The target is the Arm DNA-binding domain-containing protein from Pasteurellaceae.

Target sequence, possibly a single domain of the protein: MGTKIIQPLTNTQVEKAKYITGNKAELNDGGGLFLQLYPSGSKIWRFRYNHPVKQKRTKLTIGNYPDFSIAQARAKREEFKALLAQYIDP

Starting nanobody binder, numbered sequentially along the chain: QVKLEESGGGSVQTGGSLRLTCAASGRGFSDYDMGWFRQAPGKEREFVSGITWDGLPLGYADSVKGRFTISRDNAKNTVDLQMNSLKPEDTAIYYCAAPDPDGDLGSPSSVAYWGQGTQVTVSS

The predicted pose of the binder on its target:
């Protein structure tokens, strides 16, 4: 049995997610993909990773929900992970 | 580290326009999401708008939607806030803000770097 595993987000969780002051402003889908929430009501898919050359953690912007569905965001995640496996910065 | 300096504040009549500019110095400006907050007298500092390091606007506070536009120029190390159709309710000190590269712009407590602020006063 593994340690803590991030449960994938559902479409409903993403649709209903709202920024609340004092609460965590992101929802994690696992594998580096997360939905970042803003007071404006914007929801932004982003991908967090370790830079393949620089020893630092960084993030990429994928796009706005709902312009990018959860399925489209997950597809971008897999594309980025494949590049990282080859030591290419996505 | 980044240092932030706002300019473009001042006094204007209702219906007028101002353009705020945040100039950044220091290394890695293009790694930072950037935002604008404002603080009216007696109120908490509130999110106005933000923009990702790669240029995606993070939306606008409801009170300014349709009137304000955020933009950035990574070659000049600037973030601008174009403010049109100004109202007395827009009177505040406006602050440029950046989180750490790992952080977010969701609330004032998550901001790592603030500018000194620039006063905007809108007269009726």
């Amino acid at each position: 049995m593994g340690t803590k595993i991030i449960q994938p987000l559902t479409n409903t969780q993403v649709e209903k997610a709202k920024y609340i002051t004092g609460n965590k402003a992101e929802l994690n889908d696992g594998g580096g993909l997360f939905l970042q929430l803003y007071p404006s009501g914007s929801k932004i898919w982003r991908f967090r990773y370790n830079h393949p050359v620089k020893q630092k953690r960084t993030k990429l912007t994928i796009g706005n929900y709902p312009d990018f569905s959860i399925a489209q965001a997950r597809a971008k995640r897999e594309e980025f992970k494949a590049l990282l496996a080859q030591y290419i910065d996505p | 580290q980044v240092k932030l300096e706002e300019s473009g504040g001042g006094s204007v009549q209702t219906g007028g326009s101002l353009r705020l500019t945040c100039a950044a110095s220091g290394r890695g400006f293009s790694d930072y999401d950037m935002g604008w907050f404002r603080q009216a007298p007696g109120k908490e500092r509130e999110f106005v708008s933000g923009i990702t390091w790669d240029g995606l606007p993070l939306g606008y506070a409801d009170s300014v939607k349709g009137r304000f536009t955020i933009s950035r120029d990574n070659a000049k190390n600037t973030v601008d806030l174009q403010m049109n159709s100004l109202k007395p309710e827009d009177t505040a000190i406006y602050y440029c803000a950046a989180p750490d590269p790992d952080g977010d712009l969701g609330s004032p407590s998550s901001v790592a770097y603030w500018g000194q602020g620039t006063q905007v006063t809108v007269s009726s």

All structures and effects on binding described here come from computational prediction, not from experiments.

## Candidate 1: S107->F

The replacement S107->F puts an aromatic ring in the binder's CDR3, where the serine only grazes target Y19. Predicted affinity decreases sharply relative to the starting design, which remains the reference, meaning the best design so far. No reliable binding arrangement emerges, perhaps because the loop has no room here for a ring.

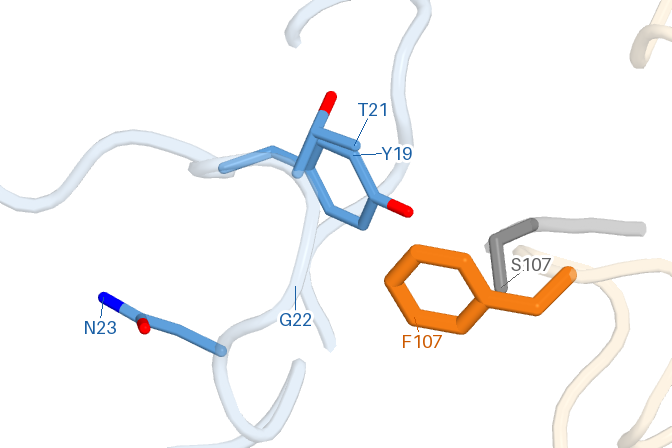
S107->F near target Y19, T21, G22 and N23, with the old side chain gray, the new one orange and target residues blue. Throughout, dashed lines are the polar contacts of just the one model drawn; only those that persist from model to model count as bonds in the text.

## Candidate 2: G106->I

Next door, binder G106 hydrogen-bonds through its backbone to target Y19. The replacement G106->I is computed to be strongly unfavorable and is dropped. The binder can no longer be placed with confidence. Glycine allows tight approaches and backbone angles that a branched residue resists, and the loop may need that freedom.

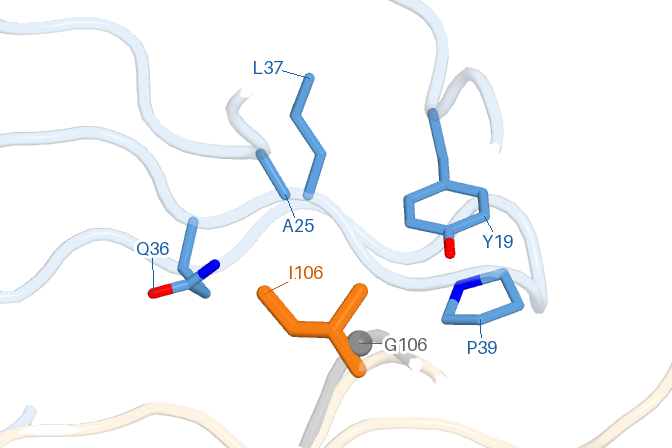
G106->I with target Y19, A25, Q36, L37 and P39.

## Candidate 3: D104->E

D104->E lengthens an acidic CDR3 side chain that brushes target A25 and Q36. Predicted affinity increases, and this candidate becomes the reference. The glutamate lies near target E26, a like charge that would ordinarily repel it, so the contacts seen here do not explain the gain.

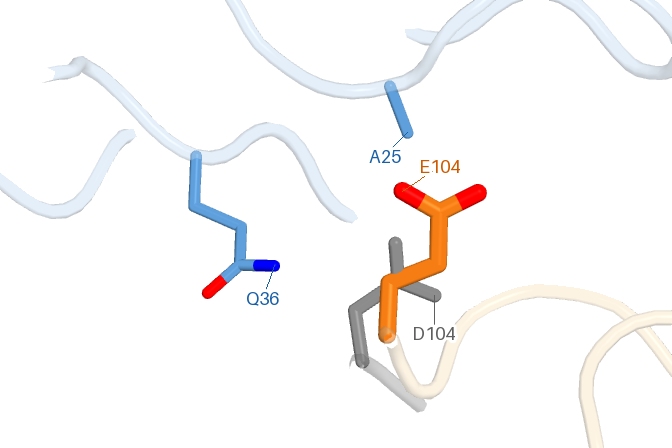
D104->E beside target A25 and Q36.

## Candidate 4: L58->W

In CDR2, binder L58 rests against target Y38 and I44 while its backbone hydrogen-bonds to target S40 and S42. With L58->W, the candidate scores far below the reference, and leucine stays. The modelled complex becomes uncertain. Tryptophan is hydrophobic too, but its broad, rigid ring may not fit while the backbone keeps those bonds.

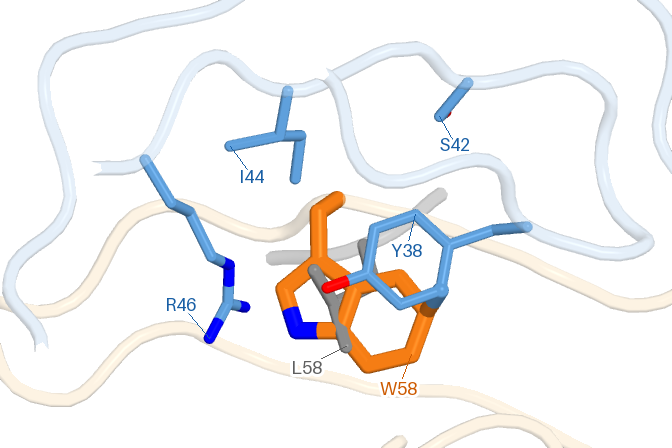
L58->W among target Y38, S42, I44 and R46.

## Candidate 5: L56->S and G103->Y

L56->S shrinks a CDR2 side chain lying across target I44, T61 and G63, while G103->Y enlarges a CDR3 residue whose backbone bonds to target K59. Together they are computed to be very unfavorable, and neither is kept. No dependable docking is found. Lost hydrophobic cover or a crowded loop could be responsible, and the pair cannot separate the two.

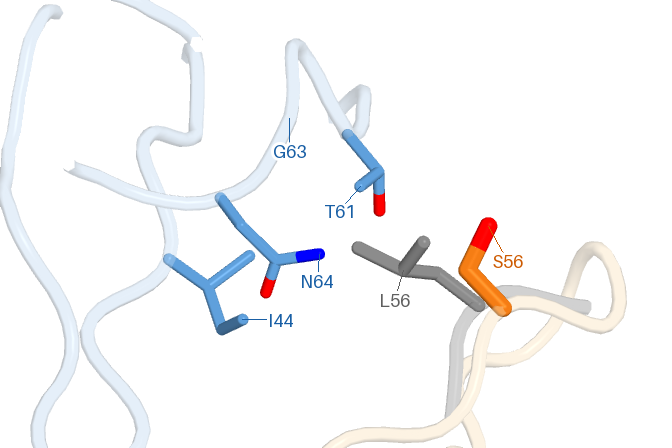
L56->S, overlaid on the reference pose, with target I44, T61, G63 and N64.

## Candidate 6: W53->F

Binder W53, in CDR2, hydrogen-bonds to the backbone of target K59 and leans on target L60. After W53->F, predicted affinity decreases, so tryptophan is retained. Phenylalanine still lies against target K59 and L60, but it has no ring NH to donate. The missing hydrogen bond is the likely cost.

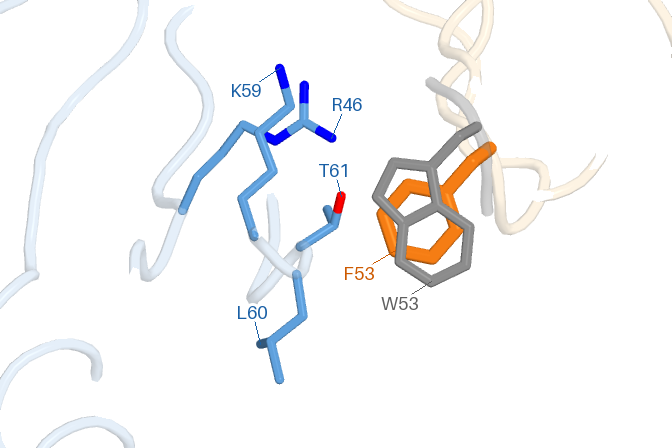
W53->F with target R46, K59, L60 and T61.

## Candidate 7: M34->V

M34->V alters a CDR1 residue that has no consistent contact with the target. The candidate scores above the reference and takes its place, now carrying E104 and V34. Valine makes no lasting contact either. This position usually faces the nanobody core, so an indirect effect on the loops is possible, though the interface offers no explanation.

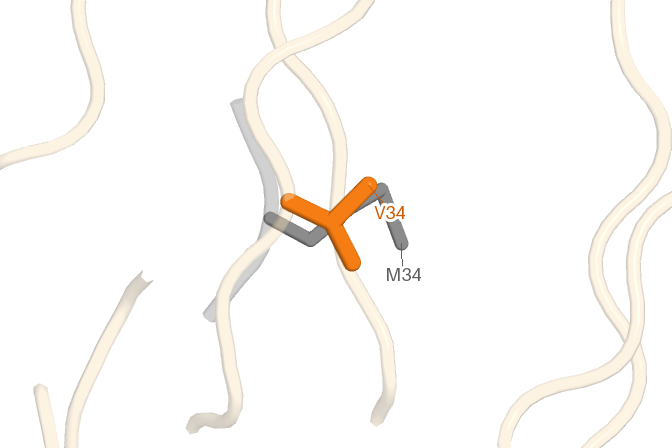
M34->V, with no target residue near enough to be drawn.

## Candidate 8: L58->T and L105->D

These replacements make two binder leucines polar. L58 currently lies against target Y38, with backbone bonds to target S40 and S42, and L105 in CDR3 lightly touches the same tyrosine. Predicted affinity decreases steeply, and both leucines stay. The binder's placement is unresolved. The area around target Y38 may prefer nonpolar neighbors, but either replacement could account for the loss.

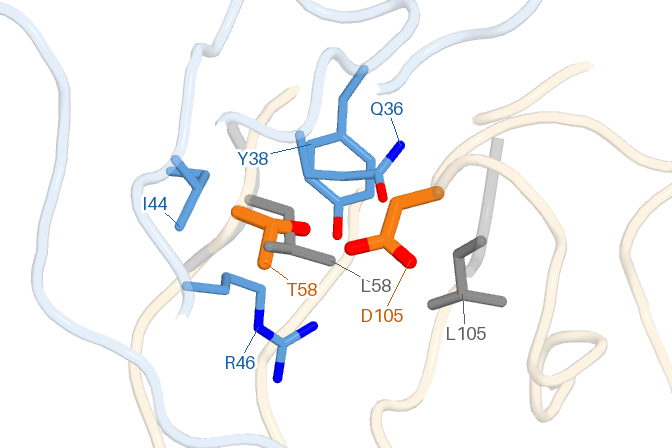
L58->T and L105->D, overlaid on the reference pose, near target Q36, Y38, I44 and R46.

## Candidate 9: L105->G

L105->G removes the binder side chain that skims target Y38. This is computed to be highly unfavorable and is discarded. No convincing complex forms in the model. So faint a contact hardly explains the loss, suggesting that the leucine helps shape CDR3. It also means L105->D might have been enough to cause the previous result.

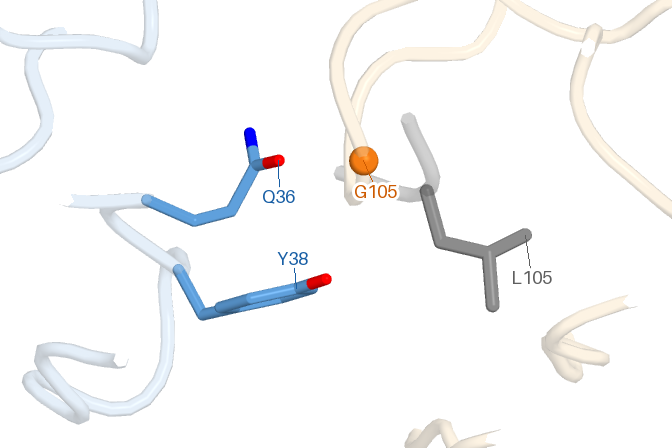
L105->G near target Q36 and Y38.

## Candidate 10: E104->I

In the current reference, binder E104 lies against target Q36, hydrogen-bonds to target Y38 and forms a salt bridge with target R46. E104->I leaves predicted affinity essentially unchanged, and glutamate is kept. Isoleucine gives up the polar bonds and nestles against target A25 and Q36. Nonpolar contact apparently compensates, so a negative charge does not seem essential here.

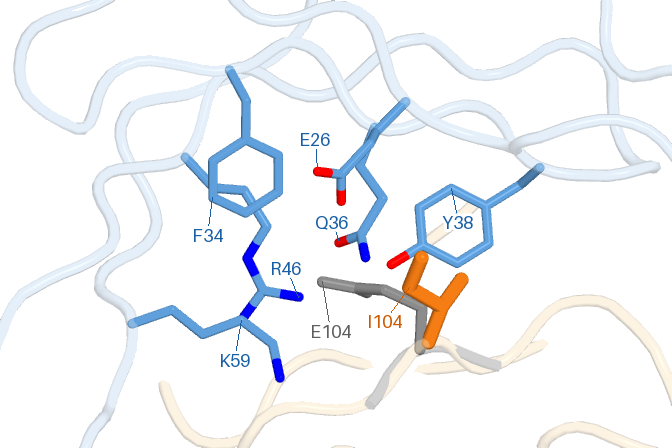
E104->I with target E26, F34, Q36, Y38, R46 and K59.

## Candidate 11: D31->F and G103->L

D31->F replaces a CDR1 residue that forms a salt bridge with target K56, and G103->L adds a side chain where the binder's backbone bonds to target K59. The pair scores well below the reference and is set aside. F31 finds no stable partner, whereas L103 preserves the backbone bond. The lost charge pairing is a plausible cause, although strain from the leucine cannot be excluded.

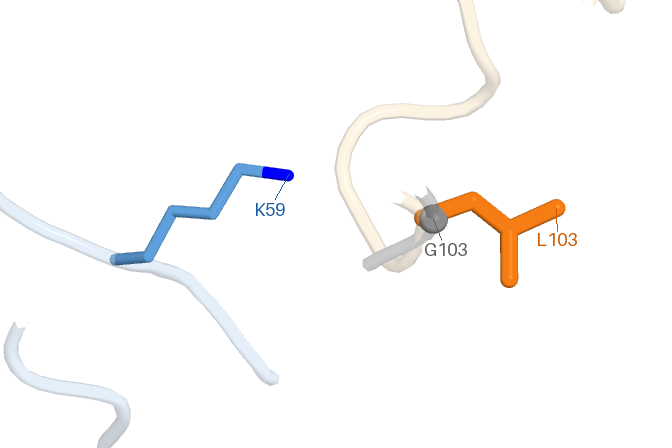
G103->L beside target K59.

## Candidate 12: L105->F and S107->T

Both replacements add bulk to CDR3, where L105 and S107 make only glancing contact with target Y38 and Y19, respectively. Predicted affinity decreases greatly, leaving the reference as it is. The model settles on no trustworthy arrangement. Neither replacement is isolated, but with the earlier results this suggests that the stretch is sensitive to side-chain shape.

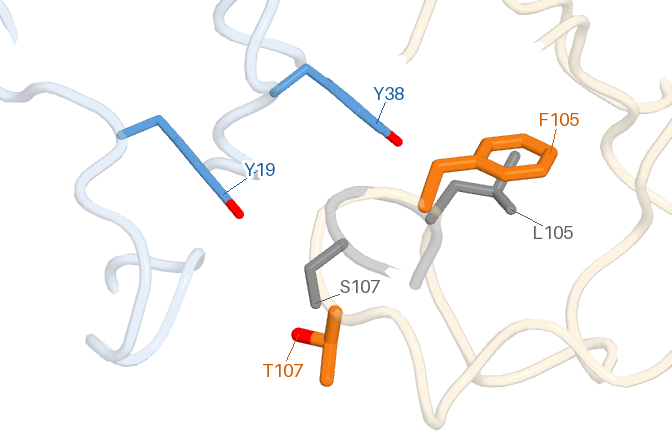
L105->F and S107->T with target Y19 and Y38.

## Candidate 13: P101->T and E104->Y

P101->T changes a CDR3 residue whose backbone bonds to target K59, and E104->Y replaces the glutamate that engages target Q36, Y38 and R46. The combination is computed to be favorable, and both replacements enter the reference.

Y104 spreads over target Y19, A25, Q36 and Y38 and hydrogen-bonds to the backbone of target L37. T101 only brushes target K59. Elsewhere, binder D31 loses its salt bridge with target K56, and binder G106 its bond to target Y19. Tyrosine's broad ring and hydroxyl plausibly outweigh these losses, but removing the proline may also help by letting the loop adjust.

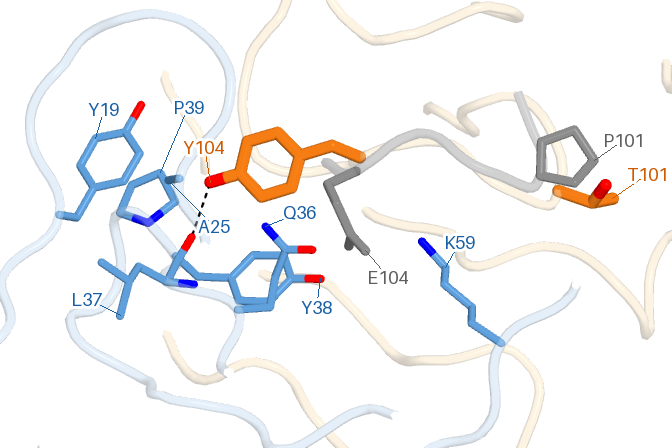
P101->T and E104->Y with target Y19, A25, Q36, L37, Y38, P39 and K59.

## Candidate 14: G59->Q

Binder G59, in CDR2, sits in light contact with target S40 and S42. With G59->Q, predicted affinity decreases markedly, so glycine remains. The binding geometry becomes doubtful. A side chain here may obstruct the close approach that lets neighboring binder residue 58 make its backbone bonds.

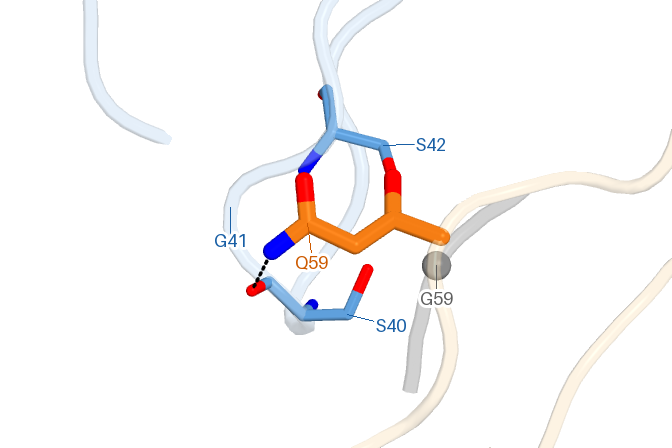
G59->Q facing target S40, G41 and S42.

## Candidate 15: L58->M

L58->M puts an unbranched side chain where the binder's leucine meets target Y38 and I44 and bonds through its backbone to target S40 and S42. The candidate scores above the reference and succeeds it. Methionine keeps the same partners, so no new contact explains the gain. A flexible nonpolar chain may simply fit better than leucine, without tryptophan's bulk or threonine's polarity.

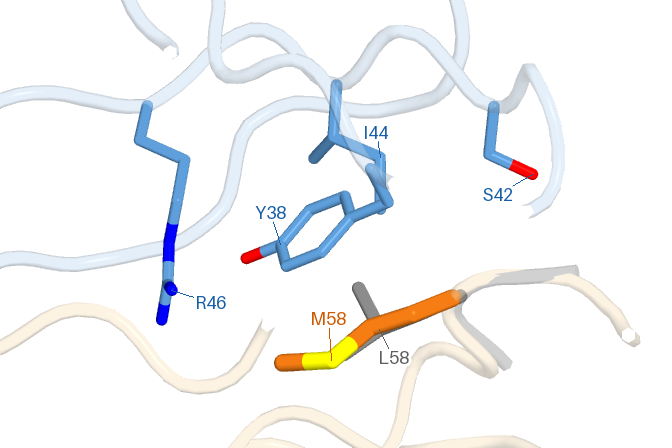
L58->M among target Y38, S42, I44 and R46.

## Candidate 16: D54->G and D102->H

Binder D54, in CDR2, lies against target T61 and hydrogen-bonds to both its side chain and its backbone, while D102 in CDR3 just reaches target K59. Replacing them with D54->G and D102->H is computed to be strongly unfavorable, and both aspartates stay.

G54 has no persistent contact, and H102 rests on target R57. Binder L56 picks up target N64, while binder T52 parts from target R46. Losing the bonds to target T61 probably matters, though removing negative charge near a basic surface may contribute at either position.

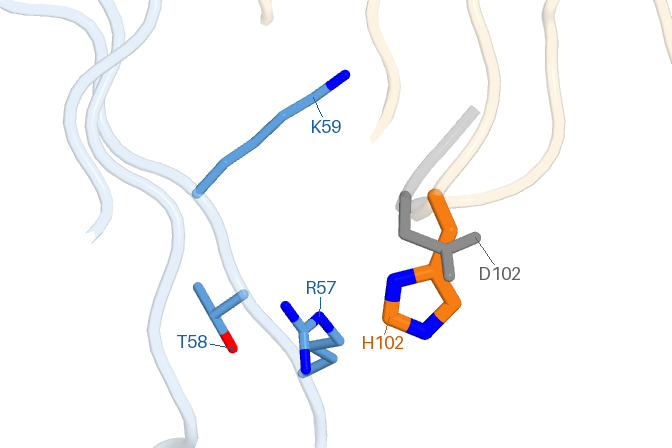
D102->H near target R57, T58 and K59.

## Candidate 17: L56->K

L56->K introduces a positive charge where the binder's leucine covers target I44, T61 and G63. The result scores far below the reference and is not carried forward. Lysine still touches target T61 and adds a hydrogen bond to target N64, but it leaves target I44 and G63. Hydrophobic cover seems worth more than that bond, which also fits the result with L56->S.

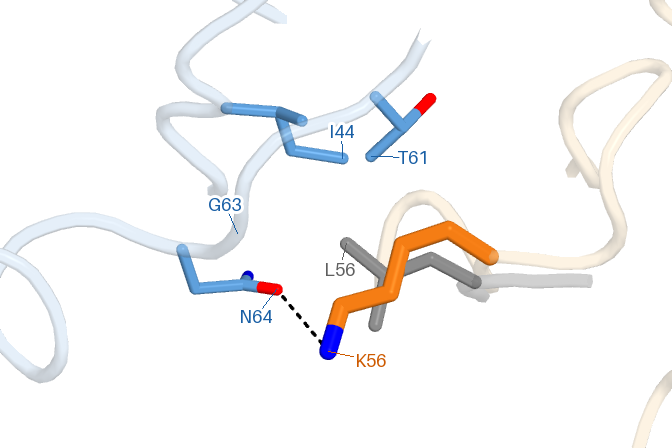
L56->K with target I44, T61, G63 and N64.

## Candidate 18: D102->Y and G106->K

In CDR3, D102 has a marginal contact with target K59, and G106 now only skirts target Y19, Y38 and P39. With D102->Y and G106->K, predicted affinity decreases sharply, and neither is adopted. No credible placement is obtained. Both add bulk and make the binder less negative against a basic target, but their separate effects are unknown.

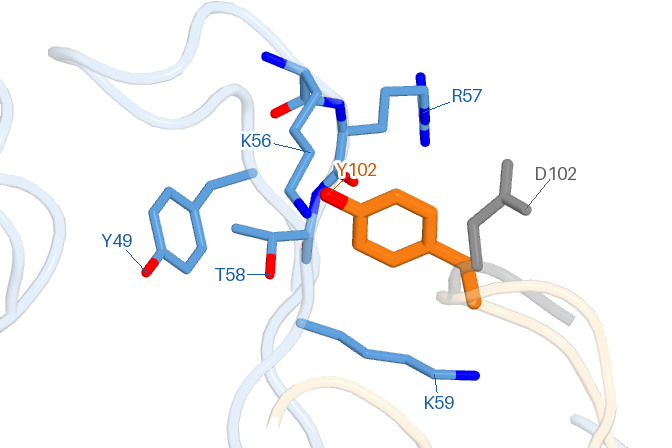
D102->Y, overlaid on the reference pose, with target Y49, K56, R57, T58 and K59.

## The resulting design

The best design overall is candidate 15: QVKLEESGGGSVQTGGSLRLTCAASGRGFSDYDVGWFRQAPGKEREFVSGITWDGLPMGYADSVKGRFTISRDNAKNTVDLQMNSLKPEDTAIYYCAAPDTDGYLGSPSSVAYWGQGTQVTVSS

It carries M34->V, L58->M, P101->T and D104->Y, the last reached by way of glutamate. Its predicted affinity is far above that of the starting design, and its interface is modelled with confidence.

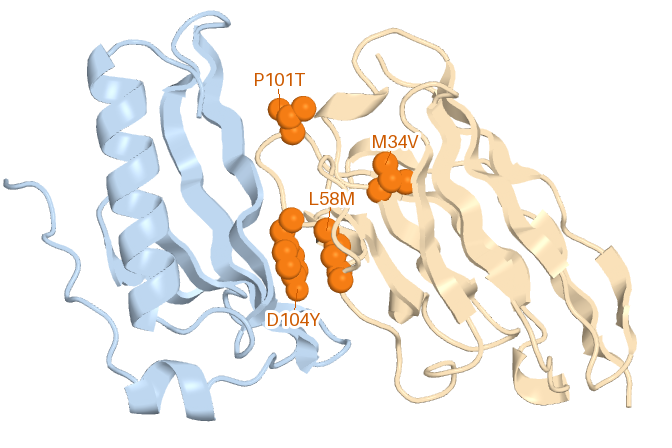
The whole final complex, with the target pale blue, the binder pale orange and side chains that differ from the start as orange spheres.

## What this target wants from a binder

The predictions favor a CDR2 fitted closely to the target's strands. Binder W53 donates a hydrogen bond to the backbone of target K59, and binder T52 and D54 bond to target T61. Nonpolar L56 and flexible M58 on the binder cover the surface around target I44, while the backbones of binder M58 and G59 bond to target S42.

In CDR3, the favored design has tyrosine at 104, spanning target Y19, A25, Q36 and Y38 and bonding to the backbone of target L37, although it was tested only together with T101. The backbone of binder G103 holds target K59. In CDR1, acidic side chains suit the basic surface: D31 pairs with target K54 and K56 in the final model, and D33 with target R46. Framework F47 rests on target P39, though neither it nor binder D33 or T52 was varied.

The predictions argue against losing the ring NH at binder position 53, lysine at 56, tryptophan at 58, and bulky side chains at 59, 106 or 107. They favor keeping binder L105 despite its faint contact. Evidence from paired replacements alone also cautions against enlarging binder G103 or removing the binder's aspartates at 31, 54 and 102.